User: What is the target, and where does the binder sit?

Advisor: It is PqqD from Micrococcales, a pyrroloquinoline quinone biosynthesis protein. The site spans helices, strands and loops, mixing hydrophobic and charged side chains. All structures and binding outcomes here are computed predictions, not laboratory measurements.

User: The target sequence is: MNAAYRPGPDTGVTVSDDGLSVYVARLPGGPLVVLDGAAALIWVEATTGPATGWVSRVADAVGQAEDAIAADVTAFVADLRARELLQPLAQDESARGTEPA

The starting antibody Fv, numbered sequentially along each chain, is: VH: QVQLQESGPGLVKPSQTLSLTCSFSGFSINSLFFVAGWIRQPSGKGLEWLAHIYYDDNKRYNPSLKSRLTISKDTSKNQVSLKITSVTAADTAVYFCARSTTGFPEFDSWGQGTLVTVSS VL: DIQMTQSTSSLSASVGDRVTITCRASQSVIDNLNWYQQKPGKAVKLLIYWASSLESGVPSRFSGSGSGTDYTLTISSLQQEDFATYFCQQDLGLPYTFGQGTKLEIK

This is the structural model for those sequences.
Amino acid sequence: MNAAYRPGPDTGVTVSDDGLSVYVARLPGGPLVVLDGAAALIWVEATTGPATGWVSRVADAVGQAEDAIAADVTAFVADLRARELLQPLAQDESARGTEPA
Amino acid sequence: QVQLQESGPGLVKPSQTLSLTCSFSGFSINSLFFVAGWIRQPSGKGLEWLAHIYYDDNKRYNPSLKSRLTISKDTSKNQVSLKITSVTAADTAVYFCARSTTGFPEFDSWGQGTLVTVSS
Amino acid sequence: DIQMTQSTSSLSASVGDRVTITCRASQSVIDNLNWYQQKPGKAVKLLIYWASSLESGVPSRFSGSGSGTDYTLTISSLQQEDFATYFCQQDLGLPYTFGQGTKLEIK
């Protein structure tokens, strides 16, 4: 199953040893941001979990109803996209039958 | 419109605890990416970051002051508070609260500040 | 601690001037650099984050540039309302430190 998003172009991602933080950097040479708590959960679900129901899984993990967090999640994802740290996952390229130049 | 208002004692005696409160209006601090911070400015000097708190109660403190600082929030009152123990004249400053809604400490909204004087 | 130095504490300029304010970090802050504007009696305002990204609602005459240890804030055509004190701040490492400020005054 495909995730909803992937890291932006030239973006480095490292998960902390305890799994509670996600370090995201534009390469080369920054900037660097640290995602903690709910931000780390959103990053992981958005980029590695199945696209279907990913916001509901975040809601479950933080102990809130999906509609209580939906606006916050939408705004956070939009901000990450504007910072070029996150992008929508590309469509399946096998359906086109050709390789881009 | 988001507004932040600092409230503090104005005058505190040396060795006492300074307590500050930041009240938010037009914004709920029970927001998932909420970050609130405290910054101070002694007279004629630069800004000094003190602490900040995240939605999930995770906290960061200025290491040089960490043993004297406690930041907390009360979501039912929509407030963030700072305590500074064992104050001296060096703690005399204008104290600002500030917030971010991106989850990063890029403080996009600040209060106007409250003066606290530490004097015998 | 990462020290942030604004070598000019005060700068005089006229309306319409192009103004540049500089900030140097004691080590690379890898574009983890914010610019703030402070006016007496008013709330501090975020202008620039990530060294060059303009905060929403900030006029386009403000811009940020630089990398590594050397950063600048530029006001392309100074307006009456831009006379203020400007601070840089790094948010890479604790404590998040500010420059001492550059006061921009009417010439």

Call the best design so far the reference, and build each step on it. Will arginine in place of VH Asp56, glutamine in place of VH Arg60 and valine in place of VL Leu92 let it engage more strongly?

Advisor: No, far less strongly, by prediction. In the reference, VH Asp56 grazes target Gly37 and Ala38, VH Arg60 forms a salt bridge with target Asp36, and VL Leu92 rests against target Leu32. The variant cannot be placed reliably, and no single mutation can be blamed.

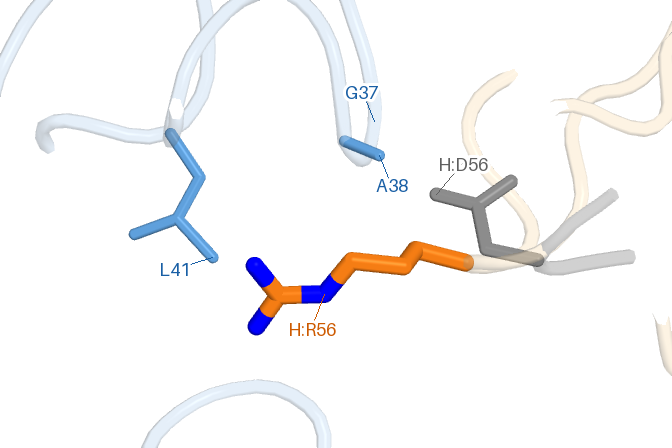
Arginine in place of VH Asp56 near target Gly37, Ala38 and Leu41, with the old side chain gray, the new orange and target residues blue. In every panel, a dashed line is a polar contact in that particular model; the description keeps to bonds found in a majority of the models.

User: Label tyrosine in place of VH Ser31 as gain, loss or neutral.

Advisor: A predicted gain, and it is kept. This CDR-H1 serine hardly reaches target Asp72, whereas tyrosine lies against it. The broader surface may outweigh VH Leu32 losing its packing and backbone hydrogen bond with that aspartate.

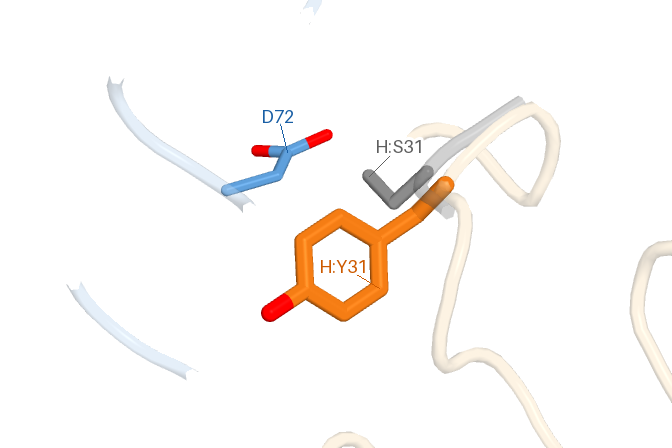
Tyrosine in place of VH Ser31, beside target Asp72.

User: Tell me plainly whether alanine in place of VH Gly103 helps or harms.

Advisor: It helps predicted binding and joins the reference. The CDR-H3 glycine has no lasting contact, while alanine meets target Phe76. Its methyl group plausibly covers part of that hydrophobic ring and may also steady the loop.

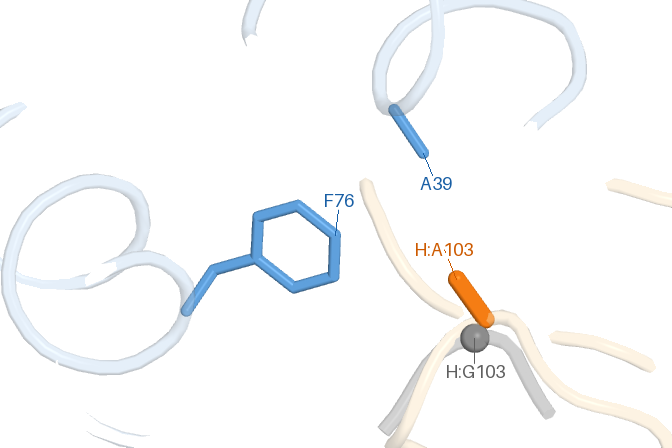
Alanine in place of VH Gly103, near target Ala39 and Phe76.

User: What's the effect of tyrosine in place of VL Trp50?

Advisor: Strongly negative in the prediction, so tryptophan stays. From CDR-L2 it covers target Pro31, Val33, Arg83 and Leu85. The variant has no dependable pose; perhaps a single ring is too small to span this patch.

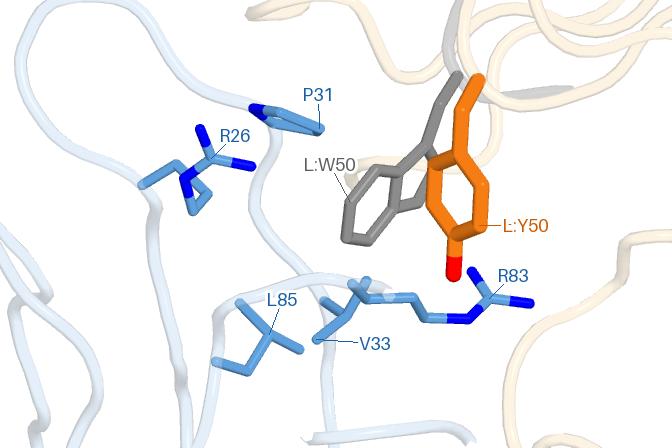
Tyrosine in place of VL Trp50, overlaid on the reference pose near target Arg26, Pro31, Val33, Arg83 and Leu85.

User: Is it an improvement to put proline in place of VH Tyr31, histidine in place of VH Phe33 and aspartate in place of VH Thr102?

Advisor: No, predicted binding falls sharply. In the reference, VH Tyr31 touches target Asp72, VH Phe33 nestles among target Ala39, Ile42, Asp72, Val73 and Phe76, and VH Thr102 skims target Phe76, Asp79 and Arg83. Added polarity or a proline-constrained loop could be responsible, but there is no trustworthy pose to judge from.

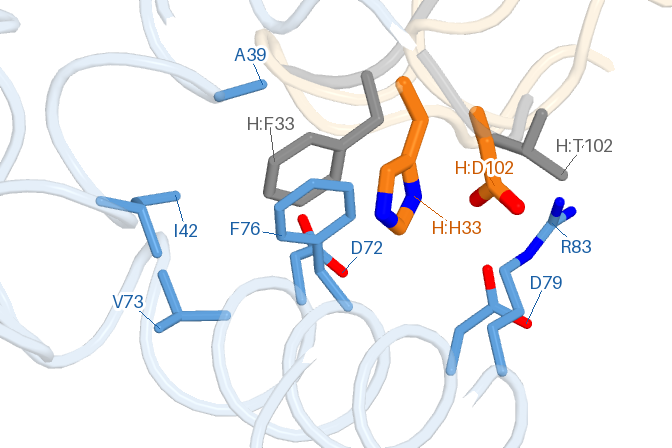
Histidine in place of VH Phe33 and aspartate in place of VH Thr102, overlaid on the reference pose near target Ile42, Phe76 and Asp79.

User: In which direction do serine in place of VH Tyr31 and lysine in place of VH Arg60 push binding?

Advisor: Upward, as modelled, and both carry forward. Serine hydrogen-bonds to target Asp72, and VH Leu32 regains its packing and backbone bond there. Lysine gives up the salt bridge to target Asp36, VH Tyr55 loses its hydrogen bond to target Gln64, and VH Phe33 trades target Ile42 and Val73 for Ala75. This step alone cannot apportion the credit.

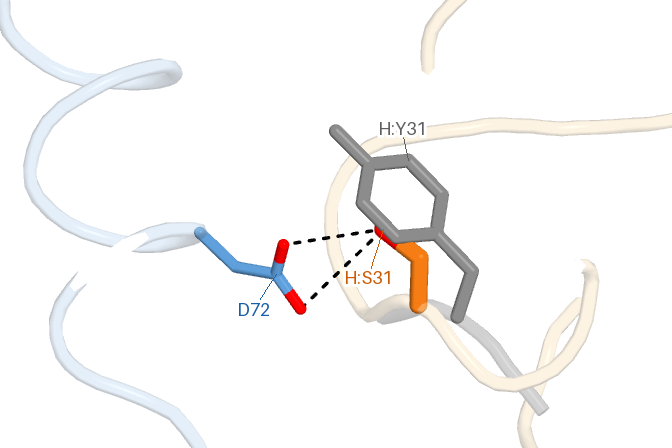
Serine in place of VH Tyr31, beside target Asp72.

User: Will tyrosine in place of VH Ser31 now let the binder engage more strongly?

Advisor: No, weaker binding is predicted, so serine stays. Tyrosine leans on target Asp72, but the hydrogen bonds from VH Ser31 and Leu32 disappear, although VH Tyr55 recovers its bond to target Gln64. The same mutation helps in the starting design, so its value apparently depends on the surrounding residues.

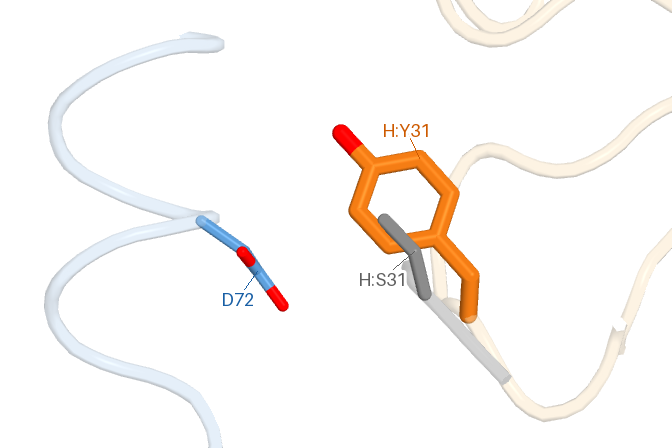
Tyrosine in place of VH Ser31, next to target Asp72.

User: Gain, loss or neutral: lysine in place of VH Ser31, asparagine in place of VL Tyr49 and glycine in place of VL Leu92?

Advisor: A large predicted loss, with no credible pose. The mutations remove the serine bonded to target Asp72, the framework ring against target Arg83 and the leucine against target Leu32. Lost packing is a plausible cause, though the effects cannot be separated.

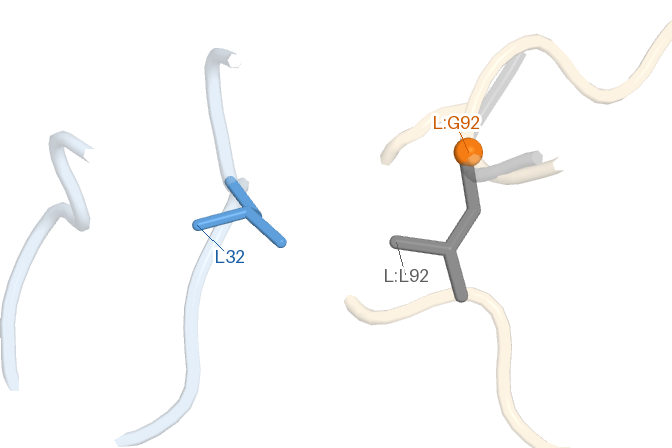
Glycine in place of VL Leu92, overlaid on the reference pose beside target Leu32.

User: Does phenylalanine in place of VL Asn32 help or harm?

Advisor: It harms predicted binding badly. The CDR-L1 asparagine touches target Pro31 and hydrogen-bonds to the backbone of target Leu32. Phenylalanine cannot make that bond and instead meets target Val33 and Arg83. The binder shifts and loses both CDR-H1 hydrogen bonds to target Asp72, suggesting that asparagine helps align it.

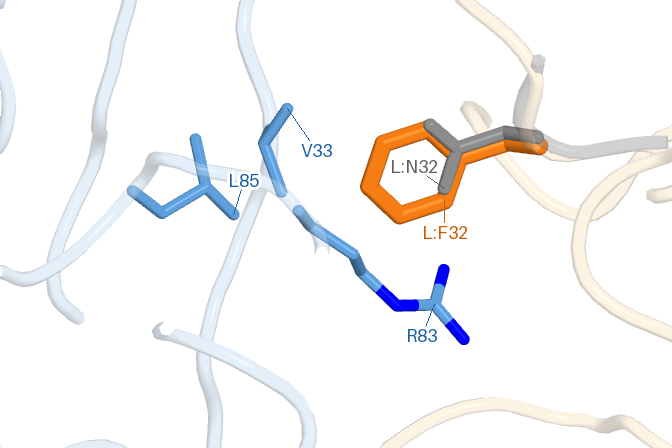
Phenylalanine in place of VL Asn32 near target Val33, Arg83 and Leu85, with the reference overlaid on the new pose.

User: Briefly, what's the effect of asparagine in place of VH Ser31?

Advisor: Negative, by a wide computed margin. Both side chains hydrogen-bond to target Asp72. VH Leu32 loses its packing there, and VH Phe33 swaps target Ala75 and Asp79 for Ala39 and Ile42, but these contacts hardly explain so large a drop.

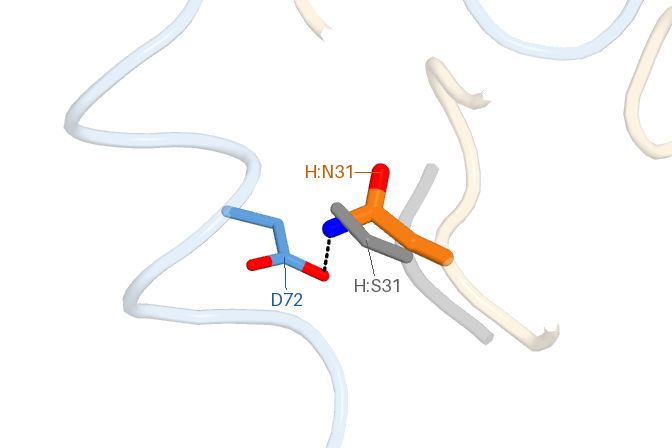
Asparagine in place of VH Ser31, beside target Asp72.

User: Is asparagine in place of VH Thr101 an improvement over the reference?

Advisor: No, it is a major predicted setback. This CDR-H3 position goes from brushing target Asp79 to brushing target Phe76, and VH Phe33 changes partners as in the previous step. The contacts offer no clear cause; branched threonine may support the loop's shape.

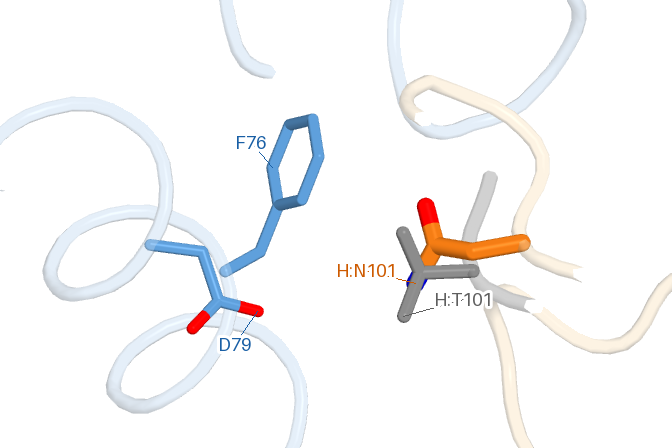
Asparagine in place of VH Thr101, near target Phe76 and Asp79.

User: Which way do tyrosine in place of VH Ser31 and glycine in place of VL Asp31 push binding?

Advisor: Downward in the prediction, so neither is kept. Tyrosine again replaces hydrogen bonding to target Asp72 with packing, while glycine gives up most of the aspartate's contact with target Pro31. Tyrosine alone also loses on this reference, leaving glycine's role unclear.

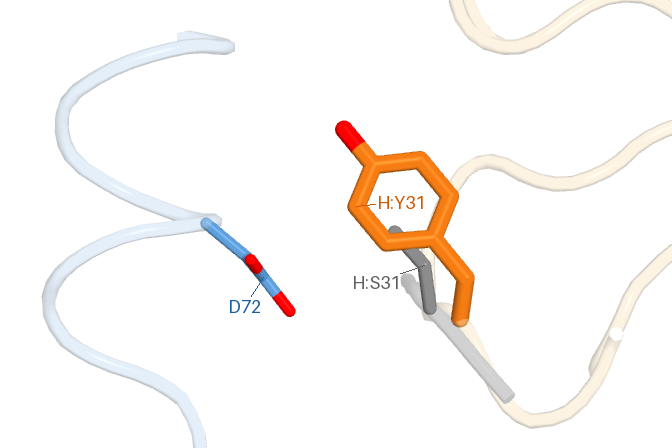
Tyrosine in place of VH Ser31, shown with target Asp72.

User: Will aspartate in place of VH Thr102, tyrosine in place of VH Glu106 and glycine in place of VL Asp31 strengthen engagement?

Advisor: No, it is expected to be far weaker. Where threonine only skims the surface, the new aspartate sits near target Asp36 and probably repels it. Tyrosine exchanges the glutamate's salt bridge with target Arg83 for a hydrogen bond, and glycine loosens contact with target Pro31. Any of these could contribute.

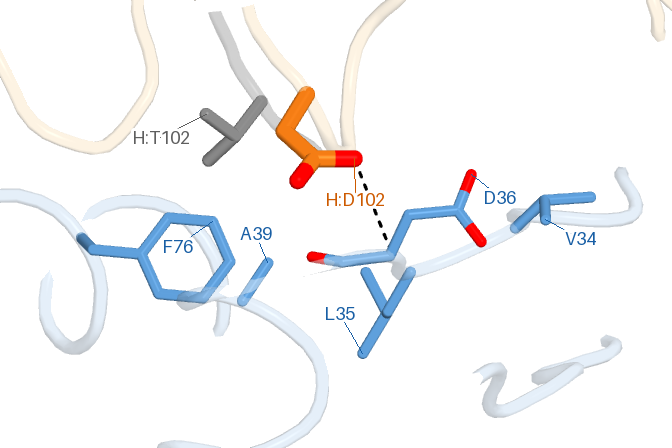
Aspartate in place of VH Thr102, near target Val34, Asp36 and Phe76.

User: How would you label glycine in place of VH Ala103, tyrosine in place of VH Glu106 and serine in place of VL Ile30?

Advisor: A heavy predicted loss. The methyl contact with target Phe76 and the salt bridge to target Arg83 both vanish. Serine meets target Pro31 and Leu32 rather than isoleucine's partner, target Gly30. The whole binder shifts, losing its CDR-H1 hydrogen bonds to target Asp72, so the damage may have several sources.

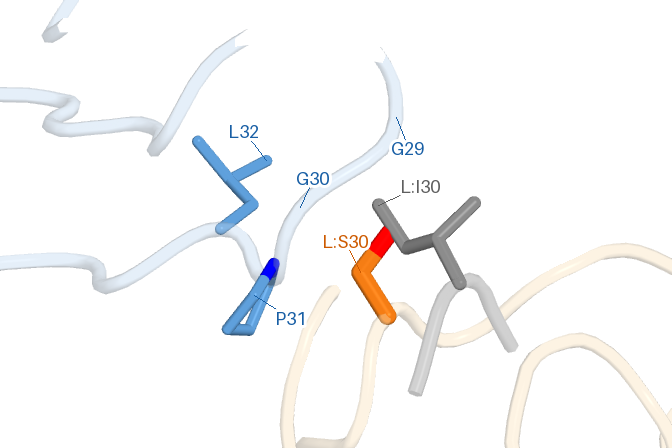
Serine in place of VL Ile30, near target Gly29, Gly30, Pro31 and Leu32.

User: Plainly, do tyrosine in place of VH Ser31, serine in place of VH Tyr54 and glycine in place of VL Asp31 help or harm?

Advisor: They help, by prediction, and all enter the reference. VH Tyr31 lies against target Asp72 at the cost of the hydrogen bonds there, VL Gly31 scarcely reaches target Pro31, and VH Phe33 trades target Ala75 for Ala39, Ile42 and Val73. Without VH Ser54 the other two mutations lose, so it makes the difference in this combination. The contacts don't show why: the old CDR-H2 tyrosine only grazes target Asp36, and serine has no steady partner.

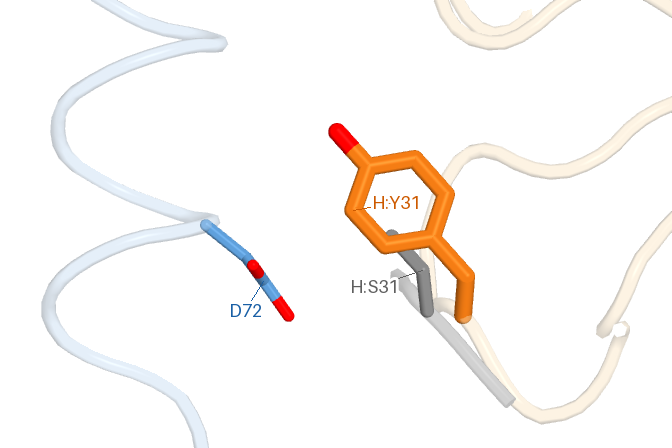
Tyrosine in place of VH Ser31, alongside target Asp72.

User: What's the effect of leucine in place of VH Phe33?

Advisor: Neutral, as computed, so the reference stands. Leucine keeps contact with target Ala39, Ile42, Asp72 and Phe76 but misses Val73. Neighbouring VH Leu32 may compensate by reaching target Val62 and regaining its packing and backbone bond with target Asp72. An aromatic ring seems dispensable here.

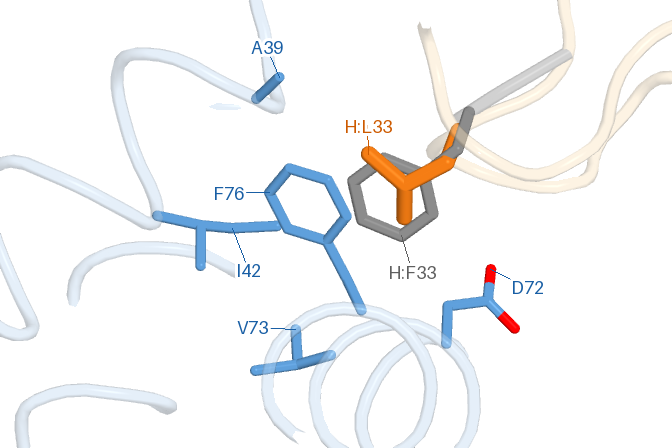
Leucine in place of VH Phe33, among target Ala39, Ile42, Asp72, Val73 and Phe76.

User: Which design is best overall?

Advisor: The one carrying VH Tyr31, Ser54, Lys60 and Ala103 with VL Gly31. Its predicted binding is far better than the starting design's, and its interface is confidently modelled.

Its sequence is: VH: QVQLQESGPGLVKPSQTLSLTCSFSGFSINYLFFVAGWIRQPSGKGLEWLAHISYDDNKKYNPSLKSRLTISKDTSKNQVSLKITSVTAADTAVYFCARSTTAFPEFDSWGQGTLVTVSS VL: DIQMTQSTSSLSASVGDRVTITCRASQSVIGNLNWYQQKPGKAVKLLIYWASSLESGVPSRFSGSGSGTDYTLTISSLQQEDFATYFCQQDLGLPYTFGQGTKLEIK

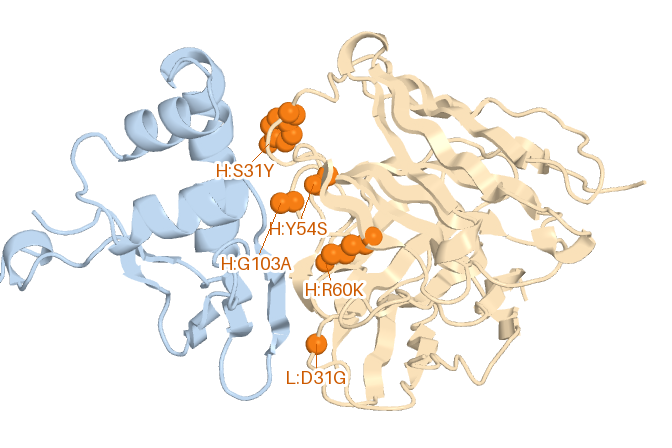
The final complex, with the target pale blue, the binder pale orange and side chains differing from the start as orange spheres.

User: What does this target want from a binder?

Advisor: The predictions favor hydrophobic cover for the target's helices: VH Leu32 against target Ala38 and Ile69, phenylalanine or leucine at VH position 33, and VH Ala103 against target Phe76. Around target Val33 and Arg83, they favor large aromatics, VH Phe104 and VL Trp50, flanked by VL Tyr49, with VL Leu92 on target Leu32. Of those four, only the tryptophan is changed on its own.

The favored design also has matched polar partners: VL Asn32 for the backbone of target Leu32, VH Asp56 for that of target Ala38, VH Tyr55 for target Gln64, and VH Glu106 for target Arg83. VH position 31 suits tyrosine or serine depending on context, and a small serine suits VH position 54 in the final combination.

The predictions argue against shrinking VL Trp50, putting a hydrophobic ring at VL position 32, or placing asparagine at VH position 31 or 101. More tentatively, since the evidence comes from combined mutations, they disfavor an acid near target Asp36 and losing the salt bridge to target Arg83.